# Minibinder variants against signal peptidase I

The target is signal peptidase I from Enterobacterales.

Target sequence: MHLKKLYKRISKKKRGWGRQSLYMLIIVATVAPASHYILNRFSIGIDPQNYPCLPEHRIYLIDKMDKDIQKGKIFAFRSEYISSIAIKFIDGVAGDKVRVNPEETTVNELMVGEGLLLARESGHTEQELQREGIIPAGHIWLMGRTKVSFDSRYWGVLPIENVIGRAYPIW

Starting binder sequence: SLKYNHMVNKKDGKYTLLISNEEGAEEIDRVFKKHGIKYKAKEKKDADGSIYYTFEYDKKDFQIVKKYL

Computed backbone of the complex, before any changes:
Amino acid sequence: MHLKKLYKRISKKKRGWGRQSLYMLIIVATVAPASHYILNRFSIGIDPQNYPCLPEHRIYLIDKMDKDIQKGKIFAFRSEYISSIAIKFIDGVAGDKVRVNPEETTVNELMVGEGLLLARESGHTEQELQREGIIPAGHIWLMGRTKVSFDSRYWGVLPIENVIGRAYPIW
Amino acid sequence: SLKYNHMVNKKDGKYTLLISNEEGAEEIDRVFKKHGIKYKAKEKKDADGSIYYTFEYDKKDFQIVKKYL
Repeated sequence: MHLKKLYKRISKKKRGWGRQSLYMLIIVATVAPASHYILNRFSIGIDPQNYPCLPEHRIYLIDKMDKDIQKGKIFAFRSEYISSIAIKFIDGVAGDKVRVNPEETTVNELMVGEGLLLARESGHTEQELQREGIIPAGHIWLMGRTKVSFDSRYWGVLPIENVIGRAYPIW
Repeated sequence: SLKYNHMVNKKDGKYTLLISNEEGAEEIDRVFKKHGIKYKAKEKKDADGSIYYTFEYDKKDFQIVKKYL
């Protein structure tokens, strides 16, 4: 009697590959929407090793649905001045006073960067880069935290539209 | 001496002055014409629909333009 029950279960299991297909369908039906949401919301950004902008991490998770501009936070953006997606702090927003000098760069009299080490590589003298201004509406000032960051010191402001999303360090 | 929000963006041999206000843009337009500076002016919109003005000019003229900023 037990062997007949077991044999029926084995036979049903072979014919029951419909149950396995149902489980796979349920798995795909849950994983596919979740994967679609994750892939549309998040991406990966890399801080280049040759000119690192941020000292502690090289790999960032970009939340493309979080474009809420906050000073002192890390964001990913596109720029006509940089050929790849870049990761930097937003240190200035509309109405902030920026002063760029060879020794330091300030936003509202607070130091946000030191030096102009990339001046020659950017095609400018330090004197040519020396300037001040007030950030126009709809624009941001972007800074790294290393002396070799190629950022707004050398090319100026970007439109907020260039922000891809908030960036979080992962490695 | 320009009273309005402005910034100079720098790329290769061309500099771009961004100005938030039409009055400032008219003032700078007069300065460029007074000094015979060759420039390209555009009106642009930001994401919020606010209008700003850009003046693209050769970097050789920056020291003249800087005196009015």

Every structure and outcome here reflects a computational prediction of the interface, and none is a laboratory measurement.

## Step 1

The binder receives alanine in place of Val8 and arginine in place of Ala47. The old residues make backbone hydrogen bonds to target Arg131 and Glu161, respectively. The pair is computed to be unfavorable. No reliable pose emerges to explain why, and the starting binder remains the parent sequence.

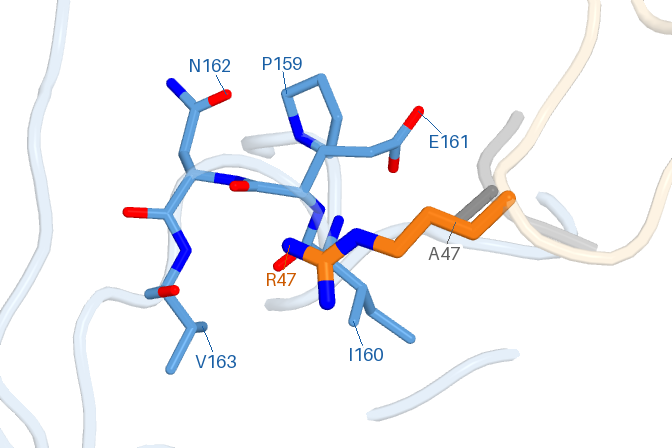
Arginine in place of Ala47, overlaid on the parent pose near target Ile160 and Glu161, with the old side chain gray, the new one orange and target residues blue. Here and below, any dashes link polar atoms that lie close in one sampled model; a bond that most other predictions lack is treated as absent in the text.

## Step 2

Next come serine in place of Asn5, which rests on target Ile134, and glutamate in place of Lys10, which contacts target Glu128, Leu129, Arg131 and Trp155. Predicted binding is weaker. The variant's placement is uncertain, so repulsion between the new glutamate and target Glu128 is only a possibility.

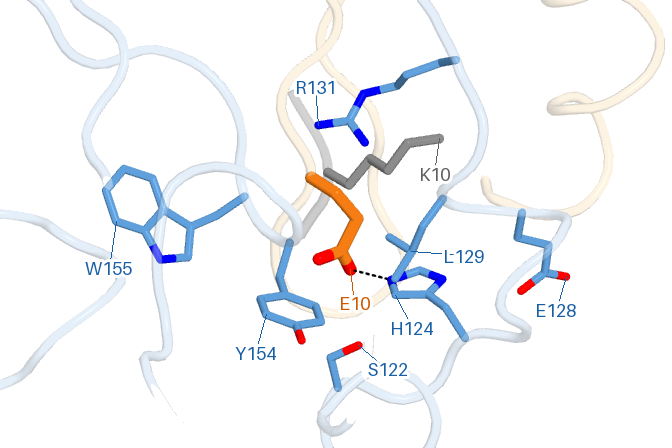
Glutamate in place of Lys10, with target Glu128, Leu129 and Arg131.

## Step 3

This step puts leucine in place of Val8 and valine in place of Ala47, again the partners of target Arg131 and Glu161. Together they are predicted to destabilize the complex. Extra bulk may be unwelcome, but there is no dependable structure to check.

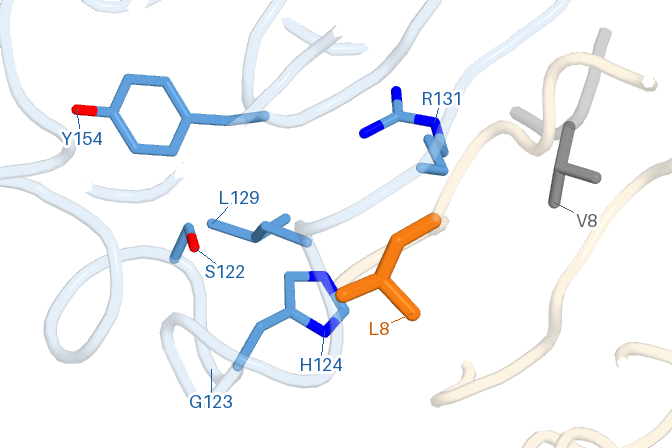
Leucine in place of Val8, overlaid on the parent pose near target Leu129, Arg131 and Tyr154.

## Step 4

The edits are threonine in place of Asp12, a loop residue grazing target His124, and asparagine in place of Tyr52, which lies against target His139. The result is computed to be unfavorable. Losing the aromatic contact could matter, though the binder cannot be placed reliably.

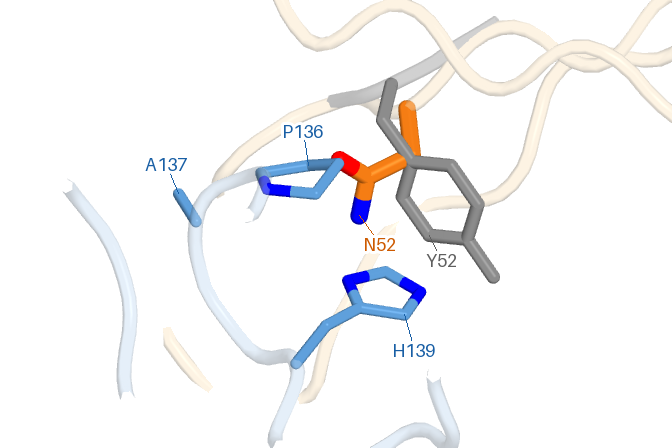
Asparagine in place of Tyr52, overlaid on the parent pose beside target His139.

## Step 5

Here we have aspartate in place of Ser20 and tryptophan in place of Phe62. The loop serine only brushes target Pro136 and Ala137, while the helical phenylalanine hardly reaches target Glu128. Predicted binding is much stronger, and both edits enter the parent sequence.

Asp20 sits against target Pro136 and hydrogen bonds to the Ala137 backbone, and Trp62 leans on target Arg131. Binder Lys10 loses its contact with target Leu129, and binder Lys66 its bond to target Gln130. Firming up two marginal contacts probably outweighs this, especially as an indole ring suits arginine, but neither edit is isolated.

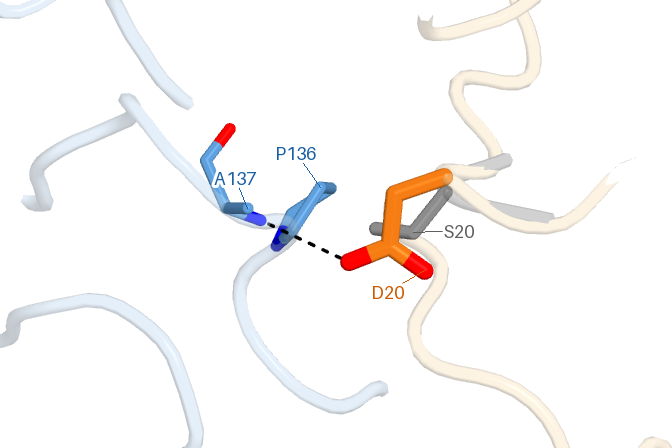
Aspartate in place of Ser20, with target Pro136 and Ala137.

## Step 6

The single edit is glutamate in place of Asn9. This first-strand asparagine nestles against target Trp155, Gly156 and Val157 and hydrogen bonds to the Val157 backbone. The edit is predicted to destabilize the complex severely, and no trustworthy pose remains. The site probably prefers a compact neutral amide, which can donate hydrogen bonds as a carboxylate cannot.

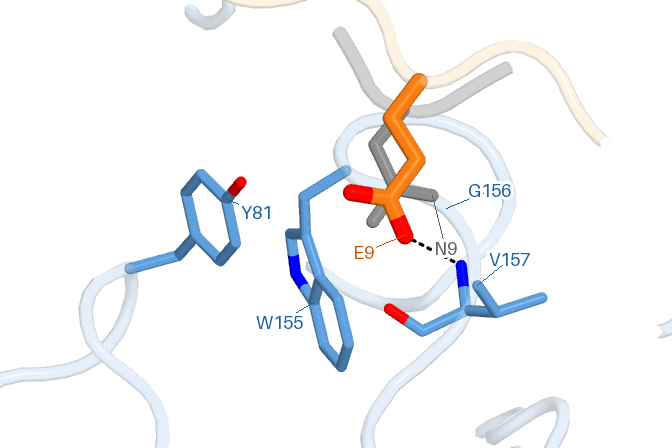
Glutamate in place of Asn9, with target Tyr81, Trp155, Gly156 and Val157.

## Step 7

Tyrosine in place of Asn9, beside that same target segment, accompanies asparagine in place of Lys11, which touches target Tyr81. The combination is computed to be strongly unfavorable. The binding arrangement is unresolved; a ring may be too large for position 9, though the other edit could contribute.

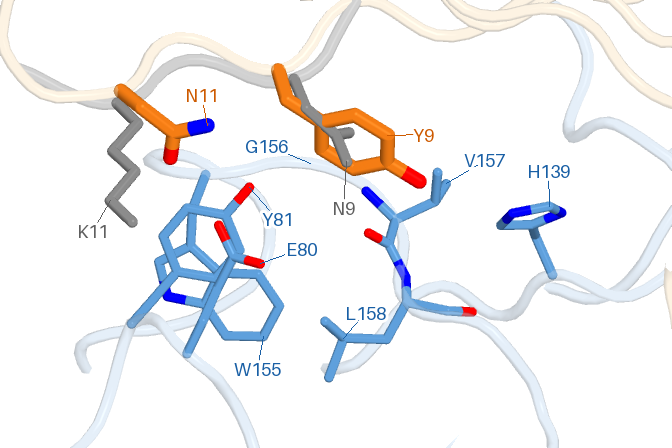
Tyrosine in place of Asn9 and asparagine in place of Lys11, overlaid on the parent pose near target Tyr81 and Val157.

## Step 8

The binder's second strand takes phenylalanine in place of Tyr15 and isoleucine in place of Leu18. The tyrosine touches and hydrogen bonds to target His124, and the leucine meets target His139 and Val157. The pair is predicted to stabilize the complex and is carried forward.

Phe15 stays against target His124 without the hydrogen bond, and binder Lys59 now bonds to that histidine. Ile18 contacts target Pro136 and His139, and binder Asn9 gains a hydrogen bond to target Tyr81. Isoleucine's branching may fit the proline better, though either edit could be responsible.

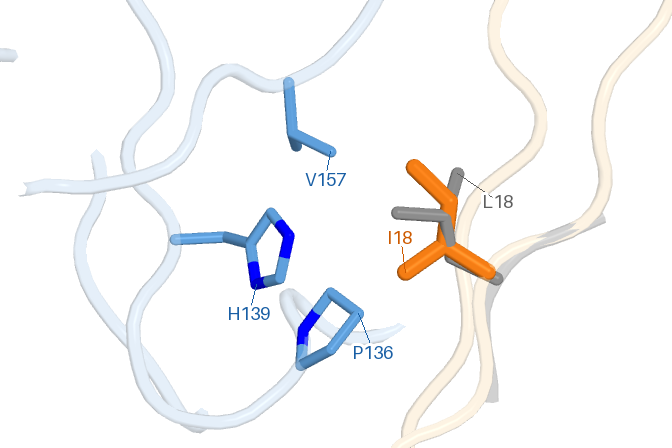
Isoleucine in place of Leu18, with target Pro136, His139 and Val157.

## Step 9

In the third strand, alanine in place of Asp46 alters a side chain lying against target Gly138. This is computed to be favorable, and the edit joins the parent sequence. Ala46 keeps the contact, and binder Ser50 now reaches target Ala137. A methyl group is probably easier to seat against glycine than a carboxylate that needs water.

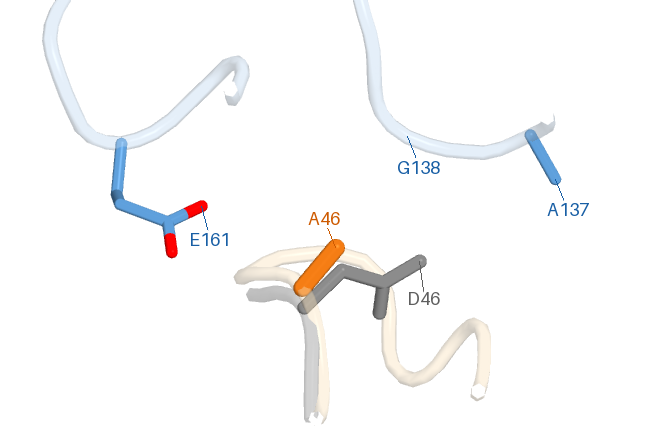
Alanine in place of Asp46, with target Ala137, Gly138 and Glu161.

## Step 10

This variant has phenylalanine in place of Met7 and isoleucine in place of Lys10. The methionine lies among target Val98, Gly133, Pro136, Trp141 and Val157; the lysine contacts target His124, Glu128, Arg131 and Trp155. Predicted binding is essentially unchanged, so the parent sequence stands.

Phe7 covers much of the same hydrophobic patch. Ile10 loses the hydrogen bond to target Glu128 but keeps the backbone pairing with Trp155 and adds Leu129. Binder Lys11 gains a salt bridge to target Glu80, while binder Lys59 loses hydrogen bonds, so gains and losses may cancel.

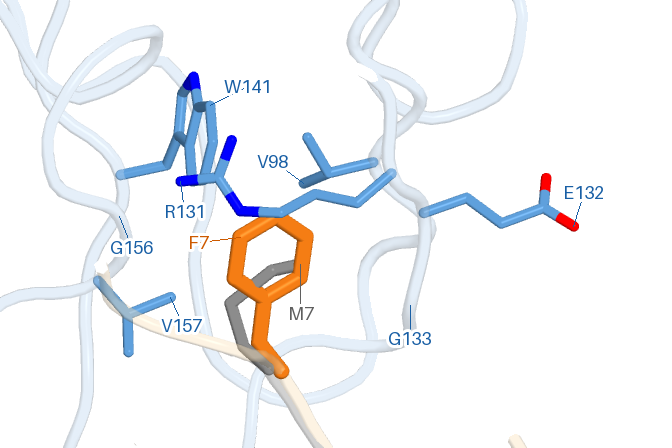
Phenylalanine in place of Met7, with target Val98, Trp141 and Val157.

## Step 11

Phenylalanine in place of Asp12, which skims target His124, comes with serine in place of Asp20, which rests on target Pro136 and Ala137. The edits are predicted to destabilize the complex. Phe12 reaches target Ser122 and Gly123, while Ser20 keeps the hydrogen bond to target Ala137 but loses the packing. That fits a useful role for Asp20 without proving it.

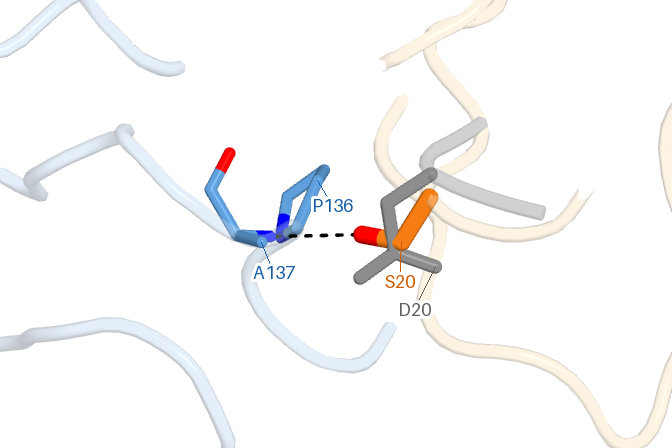
Serine in place of Asp20, with target Pro136 and Ala137.

## Step 12

Now there is leucine in place of Asp12, at the fringe of target His124, and leucine in place of Ala46, against target Gly138. Predicted binding weakens. Leu12 makes only glancing contacts. Leu46 still meets the glycine, but binder Ala47 and Asp48 leave target Ile160, and binder Ser50 leaves target Ala137. The larger side chain may prop this loop away.

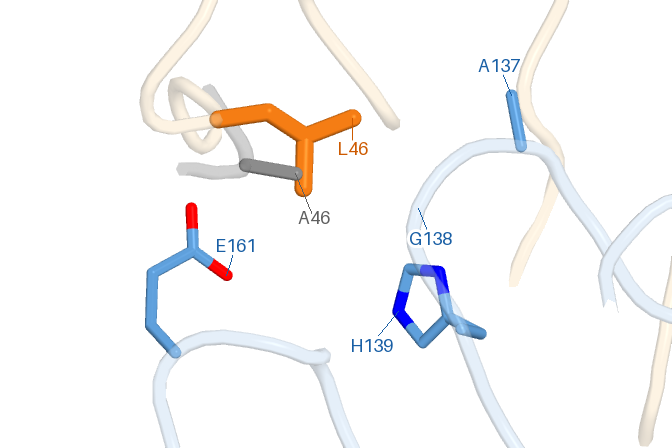
Leucine in place of Ala46, with target Ala137, Gly138 and His139.

## Step 13

Glycine in place of Asn9 removes the side chain bonded to target Tyr81 and Val157, and valine in place of Ala46 enlarges the one on target Gly138. The pair is computed to be highly unfavorable. Gly9 scarcely reaches target Trp155 and Gly156, and although Val46 keeps its contact, neighboring binder residues again lose some of theirs. Given step 6, the missing amide is probably a major cause.

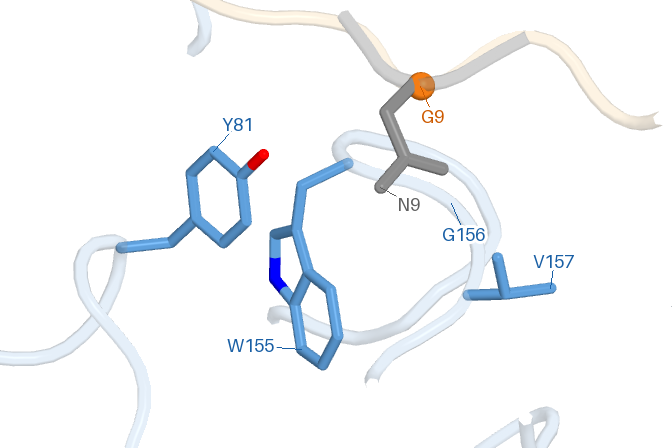
Glycine in place of Asn9, with target Tyr81, Trp155, Gly156 and Val157.

## Step 14

The binder takes aspartate in place of Lys10, which touches target Arg131 and bonds to the Glu128 backbone, and leucine in place of Ile18, which meets target Pro136 and His139. Predicted binding is far weaker.

Asp10 hydrogen bonds to target His124 and still pairs with Trp155, but gives up Glu128 and Arg131. Leu18 loses target Pro136, and binder Asn9 loses its bond to target Tyr81. With isoleucine tolerated in step 10, position 10 may need nonpolar bulk more than a charge opposite to the nearby arginine's, although the reversion at 18 confounds this.

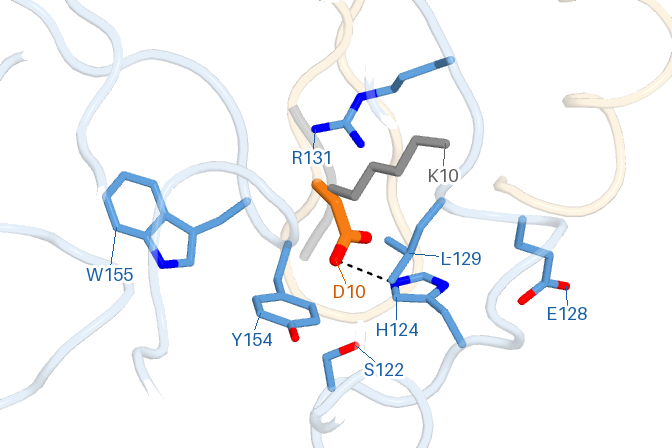
Aspartate in place of Lys10, with target His124, Glu128, Arg131 and Trp155.

## Step 15

Alanine in place of Asp20, the partner of target Pro136 and Ala137, is paired with histidine in place of Tyr52, the partner of target His139. This is predicted to destabilize the complex greatly. Ala20 retains only packing against target Ala137, while His52 keeps target His139 and bonds to the Ala137 backbone. Binder Met7 and Ile18 lose target Pro136, and binder Ala46 loses target Gly138, suggesting a looser grip on this whole target loop.

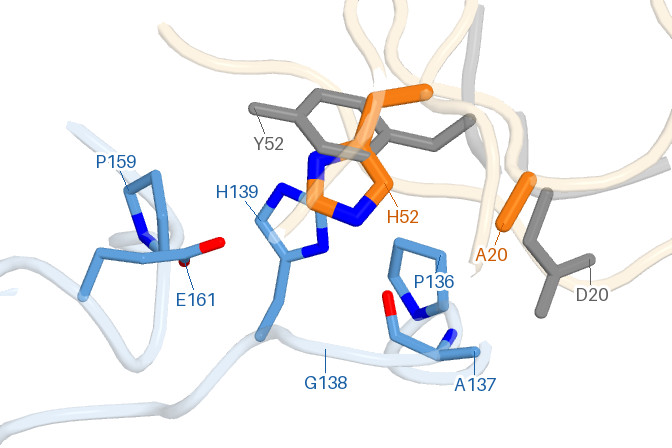
Histidine in place of Tyr52 and alanine in place of Asp20, with target Pro136 through His139.

## Step 16

The edits are valine in place of Met7, on the target's hydrophobic patch, and tryptophan in place of Tyr52, against target His139. They are computed to be unfavorable. Val7 falls short of target Val98 and Trp141. Trp52 adds target Pro159, but binder residues 46 to 48 lose contacts with target Gly138 and Ile160. An underfilled patch or a crowded loop could each explain it.

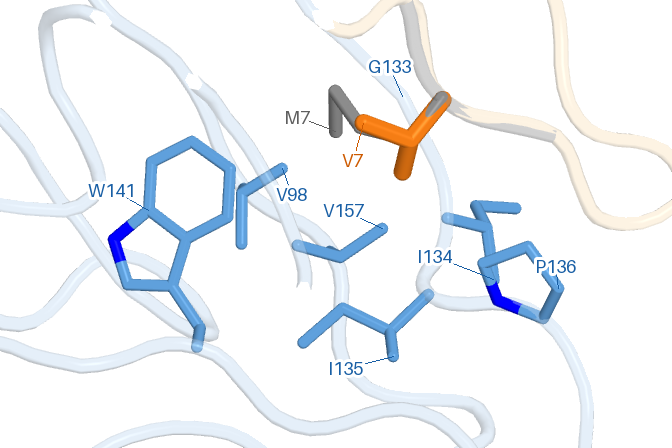
Valine in place of Met7, with target Val98, Pro136, Trp141 and Val157.

## Step 17

This step combines glutamate in place of Asn5, on target Ile134, with serine in place of Ala47, on target Ile160 and Glu161. Predicted binding is much weaker. Yet Glu5 still touches target Ile134, and Ser47 loses only target Ile160. The contacts do not explain so large an effect.

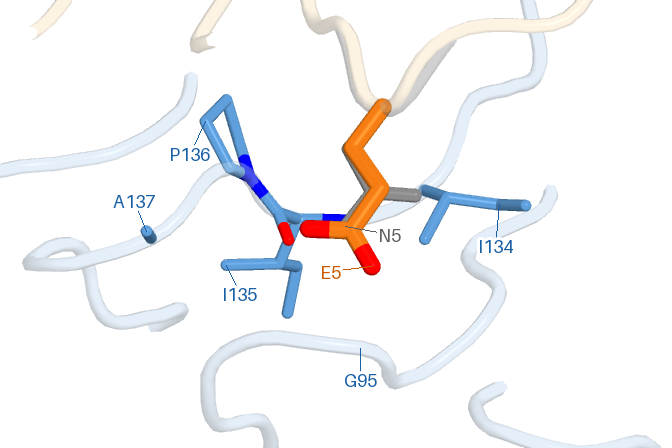
Glutamate in place of Asn5, with target Gly95, Ile134 and Ile135.

## Step 18

Glutamine in place of Asn5 and glutamate in place of His6 both alter partners of target Ile134, which the histidine holds backbone to backbone. The outcome is computed to be very unfavorable. The binder shifts, both new residues make only faint contacts, and the backbone pairing disappears. Binder Met7 also loses target Gly133, Pro136 and Trp141, suggesting that this stretch keeps the first strand in register.

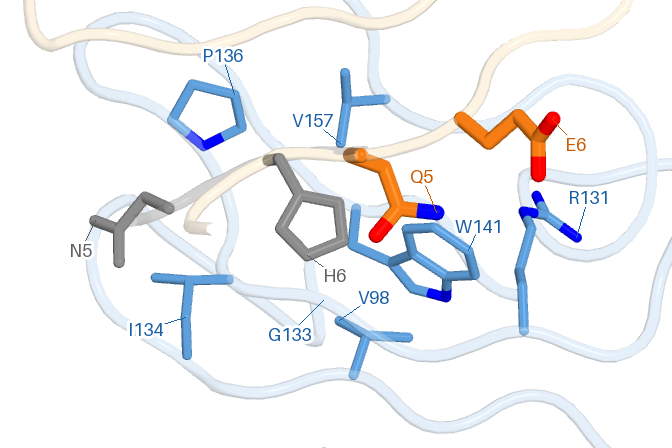
Glutamine in place of Asn5 and glutamate in place of His6, with the old binder overlaid on the new pose near target Gly133 and Ile134.

## Step 19

Serine in place of Ala47 now appears alone, at the loop position touching target Ile160 and Glu161. Predicted binding stays about level, and the parent sequence is retained. Ser47 loses target Ile160 but keeps its packing and backbone hydrogen bond with Glu161. This points to glutamate at position 5, alone or in combination, as the problem in step 17.

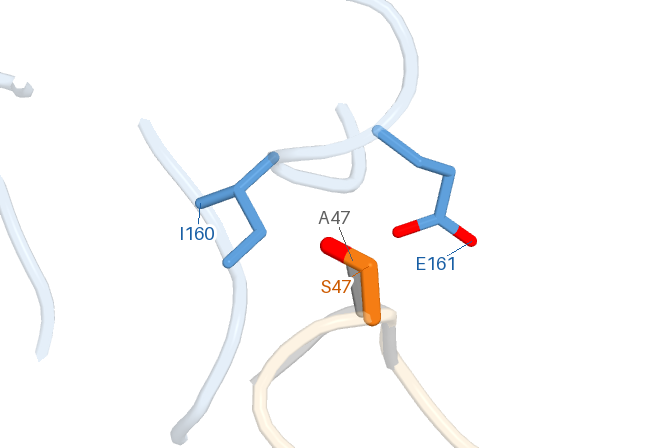
Serine in place of Ala47, with target Ile160 and Glu161.

## What the predictions favor

The best design carries Phe15, Ile18, Asp20, Ala46 and Trp62, from steps 5, 8 and 9. Its interface is confidently modelled, and its predicted binding is much stronger than the starting binder's.

Final sequence: SLKYNHMVNKKDGKFTLIIDNEEGAEEIDRVFKKHGIKYKAKEKKAADGSIYYTFEYDKKDWQIVKKYL

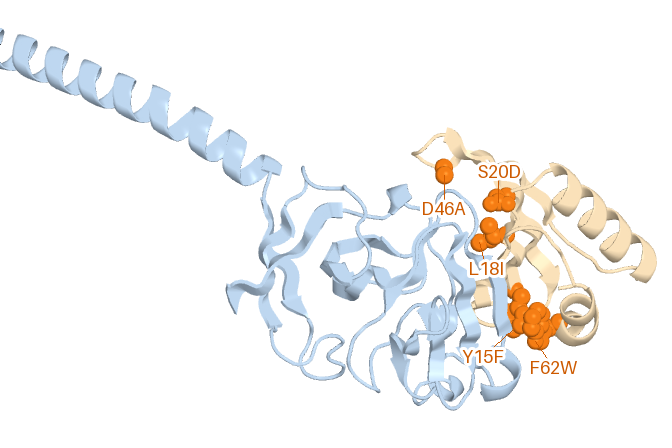
The final complex, with the target pale blue, the binder pale orange and side chains that differ from the start as orange spheres.

The predictions favor a binder whose first strand makes backbone hydrogen bonds to target Ile134, Arg131 and Trp155. Along that strand, asparagine at position 9 is the clearest preference, since every variant replacing it fares far worse. Position 7 appears to need a hydrophobe long enough to reach target Val98 and Trp141, such as methionine or phenylalanine, and position 10 accommodates lysine or isoleucine. Asn5 and His6 are best retained.

Around target Pro136 to His139, the favored binder set is Ile18, Asp20, Tyr52 and a small, neutral alanine at 46, with alanine or serine at 47. Elsewhere, binder Phe15 and Trp62 offer aromatic surfaces to target His124 and Arg131, and binder Lys59 forms a salt bridge with target Glu128.

The predictions argue against acidic residues at binder positions 5, 6, 9 and 10, a short side chain at 7, and extra bulk at 46 or 47. Most of these inferences rest on paired edits; only glutamate at 9, alanine at 46 and serine at 47 are assessed alone.